# Recognising an Arginine-Lined Sheet on FabZ

A protein surface that mixes charged and nonpolar groups asks two things of a partner: to cover the hydrocarbon closely, and to accommodate neighbouring charges that are already well solvated by water. The site on 3-hydroxyacyl-[acyl-carrier-protein] dehydratase FabZ, from the bacterial candidate phyla, posed this problem. Its β-strands displayed aromatic and aliphatic side chains alongside several arginines, and a 79-residue minibinder lay against them with its second and third helices.

Target sequence: MGERGSESIKELIPNRYPLLLIDRILEEGEDRVKVLKNVTINEPFFVGHFPEEPVMPGTLILEGMAQAVGILVAKAKARENREGKVRLGYLVGVRRARFHKPVLPGDRLIYEARLTRARGNFYQAEVTATVEGERVAEALISLALVE

Starting binder sequence: SDDDKLEQGIKVIEAIVEKFKAGKTKKEHLDLFDELFEAANKEYNKLKGRENKIKLIEDFAKGLNEMEDIYDALYYYPQ

Modelled complex:
């Protein structure tokens, strides 16, 4: 089980309310991370998306994927004795993004991110998103850090 | 100058993109992705100015996305 609360997330990435979309780190390895977003009825984006049919926007699922990669990168940097916190990441590309199922209020959205390429400030990672063990989305995400 | 280093870094990246367009095998294409990331890191580390670092990242992004478009067309969505 991951650490309770979100304080460790804020030590790793600069995102904050209302665009901090990772609640907890569940598992971590050398080149992978598993993180959680509790998708609650109180999310501000449900006010407009959509008033009669709440569904998490696919673009915000992607934002959560990028934040999962940011956490992964922060931990990889820490293992290399570099400053761990990611301060500025340039989202270089999103490839092969697919959305298979809607994400709804009440869902526990699980992101699993795995590094596929890493050189200095340049990173690429595969991310999958699941709800109750079923895949709801995936993408390949590339980041470049400006330090 | 830092501007000269940026221009040279852009040329290095663009040469890799041209090699990718000429590539014939999946292994060759996968190796060229690794070459791109290595070159981007090396050329980035030569730059001092924040603006030029960002410009290199923009060129890297252009090159990577072009290579990924070709890769996806050949190996994910073949015609």

All structures and binding changes described here were predicted by computation, and none was observed experimentally. Each design was made from, and compared with, the parent sequence, meaning the best binder predicted up to that point. Every mutation was in the binder, and residues numbered 90 or higher belonged to the target.

## The nonpolar patch around Phe122 and its borders

The mutations I57L and F60H were together expected to weaken binding greatly. In the parent sequence, Ile57 of the third helix rested against the target's Tyr90, Phe122 and Ala144, while Phe60 covered Val92 and Phe122. Leu57 reached only Ala144, and the smaller, more polar His60 only Phe122. Thinner coverage of this nonpolar patch was the likely cause, although the cost could not be divided between the mutations. Neither was kept.

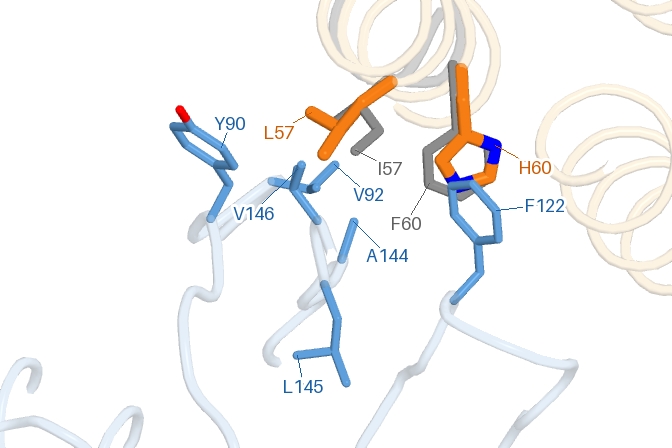
I57L and F60H near target Tyr90, Val92, Phe122 and Ala144, with old side chains in gray, new ones in orange and target residues in blue. Only one of the repeated predictions is pictured each time, with dashes for its possible hydrogen bonds; the text follows the consensus of the predictions, so the two can differ.

With D34Q and Y44L in the second helix, predicted binding was much poorer. Asp34 had formed a salt bridge with the target's Arg117, whereas neutral Gln34 found no lasting partner. Leu44 still met Phe122 and also touched Asn121, but it lacked the hydrogen bond that Tyr44 had made to the backbone of Glu147. Adjustments elsewhere, including a new salt bridge from binder Glu68 to Arg117, apparently failed to compensate, and the parent sequence stood.

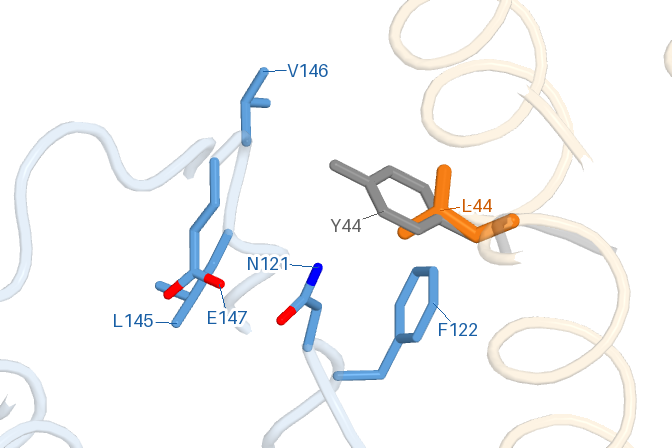
Y44L beside target Asn121, Phe122 and Glu147.

The prediction marked the design with I57F and A61Y as probably a far worse binder. Ile57 had fitted against the nonpolar patch, with Ala61 directly against the target's Val92 one turn away. Aromatic rings may have been too bulky for so close an approach, but the variant could not be placed reliably on the target, so its contacts were unknown. It was set aside.

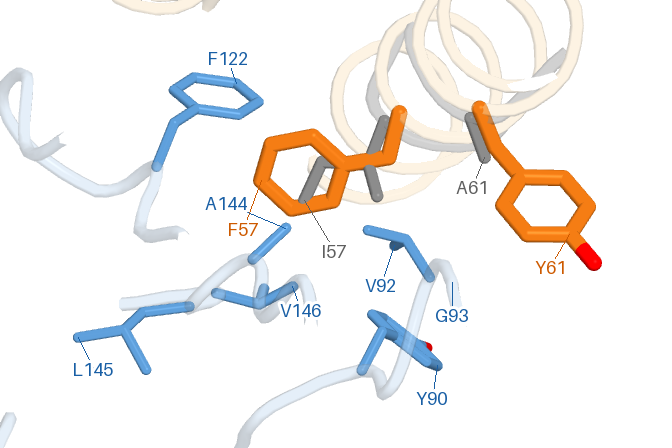
I57F and A61Y with target Tyr90, Val92, Gly93, Phe122 and Ala144.

Combining F37S with A40T was expected to weaken binding severely. Phe37 had lain among the target's Arg117, Arg119, Phe122, Tyr123 and Gln124, and Ala40 had abutted Phe122. A phenyl ring suits such surroundings because it can pack against both aromatic groups and the long side chains of arginine. Serine offered little of that surface, and threonine may have crowded Phe122. No dependable bound structure emerged to test either idea, and the pair was dropped.

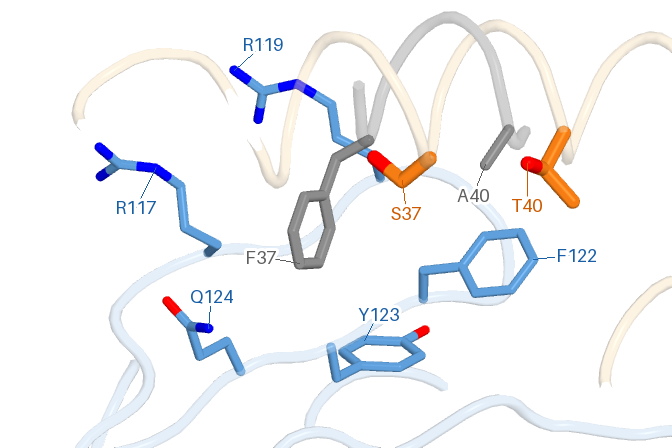
F37S and A40T among target Arg117, Arg119, Phe122, Tyr123 and Gln124.

## The arginine rim

If E68L was made, binding was likely to be better, according to the model. Glu68, on the third helix, had packed against the target's Arg95, paired with Arg96 and hydrogen-bonded to Gln124. Leucine retained only the packing against Arg95, while binder Glu58 gained a contact with Tyr90. Plausibly, the polar bonds had not repaid the cost of stripping water from a carboxylate, and leucine covered the hydrocarbon stem of the arginine more cheaply. This design became the parent sequence.

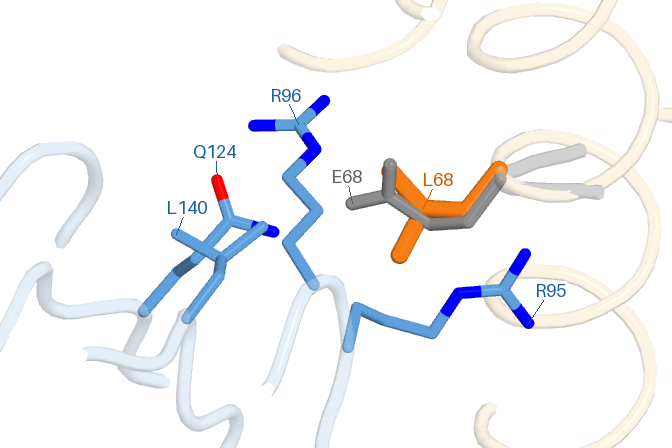
E68L next to target Arg95, Arg96, Gln124 and Leu140.

Adding D59A and Y76I gave what was computed to be probably a better binder. Position 59 had no persistent contact with the target as either aspartate or alanine, and Ile76 lay against Arg96 as Tyr76 had. The contacts therefore did not explain the gain. Alanine's preference for helices may have helped, but neither mutation was tested alone. Both joined E68L in the parent sequence.

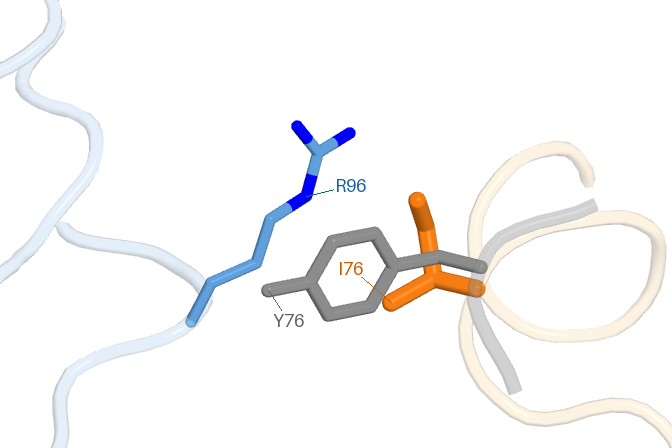
Y76I alongside target Arg96.

L30E was expected to leave binding about as it was. Leucine and glutamate alike only grazed the target's Arg117 from this spot on the second helix. A negative charge near an arginine thus did not guarantee a salt bridge, and the mutation was not adopted from this design.

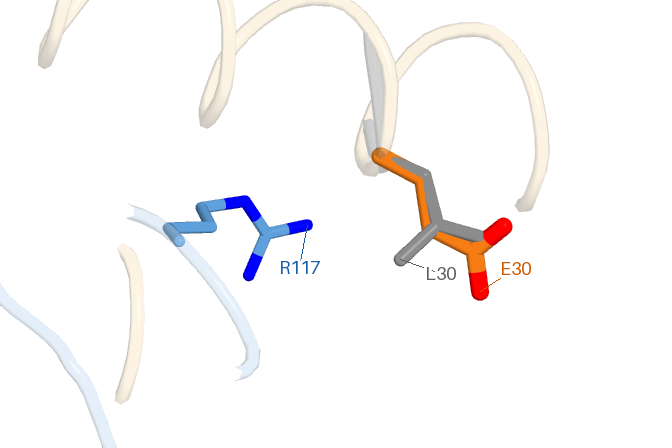
L30E near target Arg117.

## Along the helices and across the sheet

With I54M and L64I, modelled binding was poorer. Met54 preserved isoleucine's contact with the target's Val146 and extended to Tyr90, while position 64 skimmed Val92, Gln124 and Ser142 both before and after. Binder Asn65 lost a hydrogen bond to Arg95. That loss, the flexibility of methionine or a new β-branched residue in the helix could have contributed, but the contacts gave no clear answer. The parent sequence was retained.

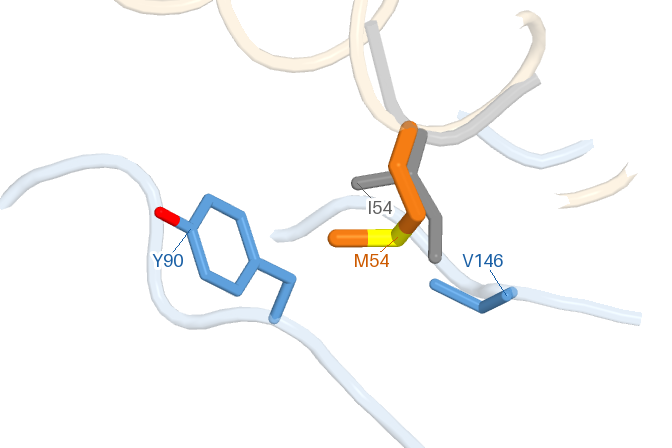
I54M with target Tyr90 and Val146.

The design bearing F37V and L68M was predicted to be, in all likelihood, a much worse binder. It had no trustworthy bound arrangement from which to read new contacts. Valine was presumably too short to replace the Phe37 ring between the target's Arg117, Arg119 and Phe122. Exchanging leucine for methionine beside Arg95 was chemically milder, though this design could not separate the effects. It was discarded.

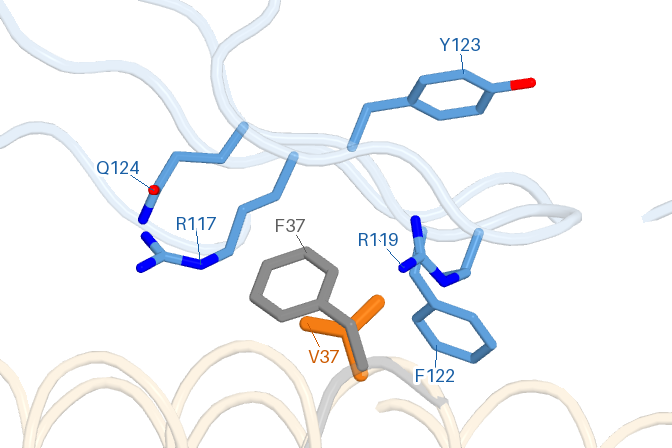
F37V laid onto the parent sequence's bound structure, with target Arg117, Arg119, Phe122, Tyr123 and Gln124.

R50W together with L68R was expected to weaken binding. Trp50 touched the target's Val146 as Arg50 had, but binder Ile54 lost its own contact there. Arg68 packed against Arg95 and Leu140 and hydrogen-bonded to Gln124, yet it also brought a positive charge close to Arg96 and Arg117, and binder Asn65 lost a hydrogen bond to Arg95. Repulsion and the lost contacts may have outweighed the added ones. Neither mutation went forward.

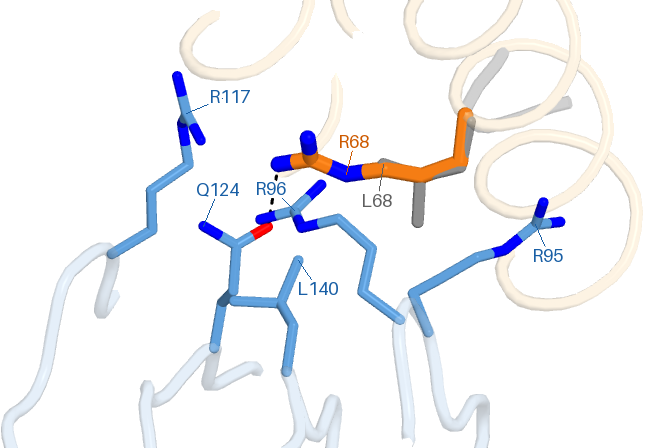
L68R amid target Arg95, Arg96, Arg117, Gln124 and Leu140.

If N65K was made, predicted binding was comparable. Asn65 had hydrogen-bonded to the target's Arg95 and to the backbone of Val92, whereas Lys65 merely brushed Arg95. Meanwhile, the backbone of binder Leu68 gained a hydrogen bond to Arg95, and Glu38 settled against Arg119. Either these shifts compensated or the asparagine's bonds had been worth little. The parent sequence kept Asn65.

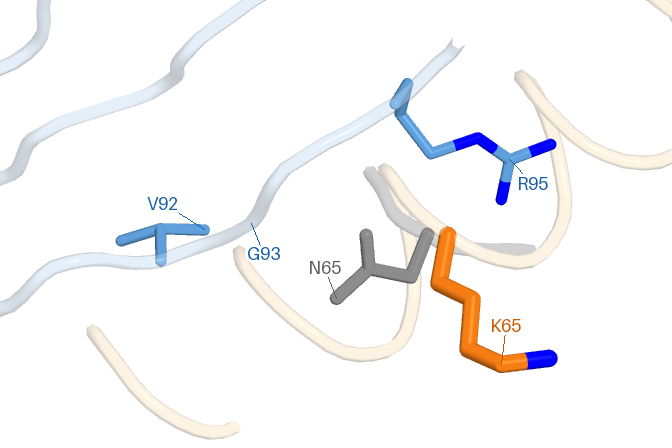
N65K beside target Val92, Gly93 and Arg95.

## The second helix opposite Arg117

The model rated L30E combined with F33L as probably a better binder. Glu30 again made only glancing contact with the target's Arg117, and Leu33 leaned on that arginine as Phe33 had. Because L30E alone had been neutral in the same parent sequence, the gain pointed to F33L, by itself or in concert with Glu30. The smaller side chain may have fitted better, but the contacts did not show why, and binder Asn65 even lost a hydrogen bond to Arg95. Both mutations entered the parent sequence.

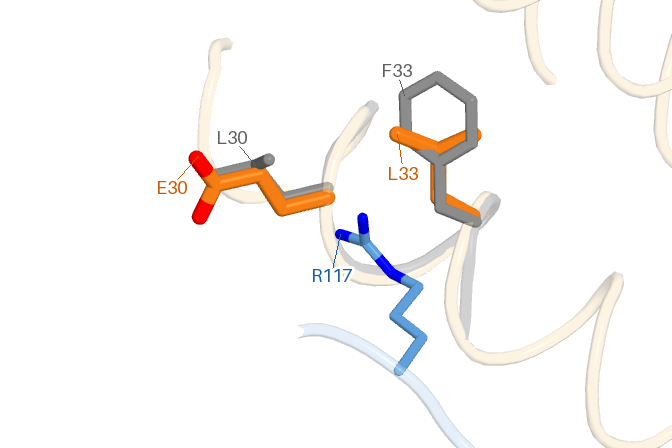
F33L and L30E facing target Arg117.

F37I with Y71K was expected to weaken binding sharply. No credible complex was obtained, so the new contacts were unknown. Tyr71 had scarcely reached the target's Arg96, though a lysine there could have been repelled by it. Phe37 had been far more extensively engaged, and this result, like those with serine and valine, suggested that a smaller side chain could not stand in for the ring. The parent sequence was unchanged.

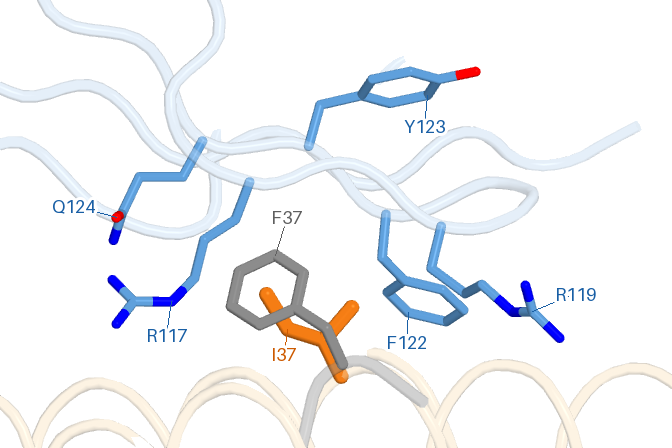
F37I among target Arg117, Arg119, Phe122, Tyr123 and Gln124.

## The shelf beside Arg95 and the neighbouring arginines

With N41T and L68M, binding was likely to be comparable in the model. Thr41 maintained asparagine's packing against the target's Arg119 and added a hydrogen bond to its backbone, although binder Phe37 lost contact with that residue. Met68 lay against Arg95 like leucine and hydrogen-bonded to it through its own backbone. Methionine thus appeared tolerable here, which cast further suspicion on F37V in the earlier pairing. Neither mutation was retained.

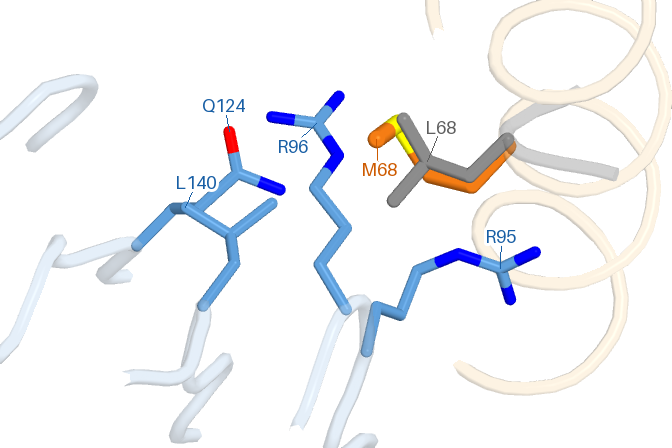
L68M next to target Arg95, Arg96, Gln124 and Leu140.

The prediction classed the design with N41V and L68W as probably a worse binder. Val41 touched the target's Gly120 and Phe122 as well as Arg119, and Trp68 reached beyond Arg95 to pack against Leu140 and hydrogen-bond to Gln124. At the other end of the third helix, however, Arg50 and Ile54 both came away from the target's Val146. The large indole may have shifted the helix, although Val41 could also have been responsible. The pair was rejected.

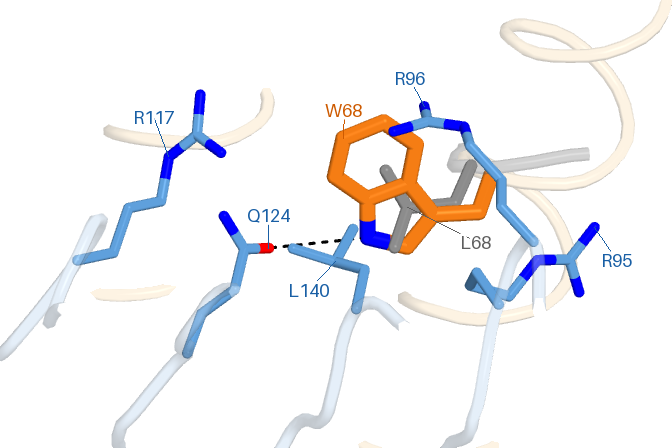
L68W with target Arg95, Arg96, Arg117, Gln124 and Leu140.

D34T and L68V were together expected to weaken binding greatly. Thr34 hardly met the target's Arg117, with which aspartate had formed a salt bridge, while Val68 still rested on Arg95. The salt bridges from binder Glu38 to Arg119 and Asp72 to Arg95 also disappeared, as did the contact of Phe37 with Arg119. The echo of the D34Q design suggested that the charge at position 34 mattered, though neither design isolated it. The parent sequence stood.

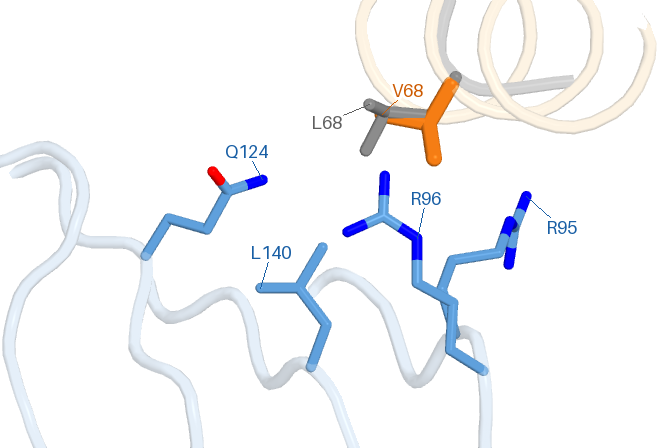
L68V near target Arg95, Arg96, Gln124 and Leu140.

## The interface as a whole

The best design carried L30E, F33L, D59A, E68L and Y76I. It was predicted to bind far better than the starting sequence, and its interface was modelled with confidence.

Final binder sequence: SDDDKLEQGIKVIEAIVEKFKAGKTKKEHEDLLDELFEAANKEYNKLKGRENKIKLIEAFAKGLNEMLDIYDALYIYPQ

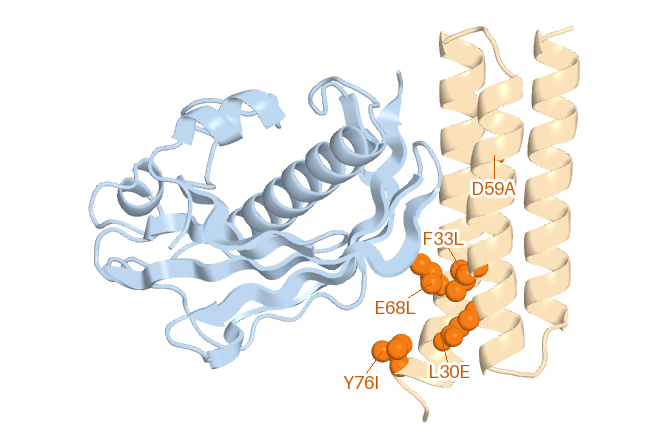
The final complex, with the target in pale blue, the binder in pale orange and side chains that differ from the start as orange spheres.

The predictions favored a closely fitted nonpolar centre. The binder placed aromatic rings at positions 37, 44 and 60 around the target's Phe122, isoleucines at 54 and 57 against Tyr90 and its neighbours, and alanines at 40 and 61, where room appeared limited. Around this centre, acidic residues at 34, 38, 69 and 72 paired with the target's Arg117, Arg119, Arg95 and Arg96. Of these acids only Asp34 was varied, and the evidence for it and for the centre came from paired mutations.

Where a side chain lay along an arginine, the predictions favored medium-sized aliphatic residues: leucine at 33 and 68, with methionine apparently acceptable at 68, and possibly isoleucine at 76. Positions 30 and 65 tolerated the changes tried. Predicted binding suffered in designs that removed the ring at 37 or the charge at 34, reshaped the packing at 57, 60 and 61, or put a positive, very bulky or short branched residue at 68. Additional contacts were no assurance of a better prediction, particularly when existing ones were lost elsewhere along the helices.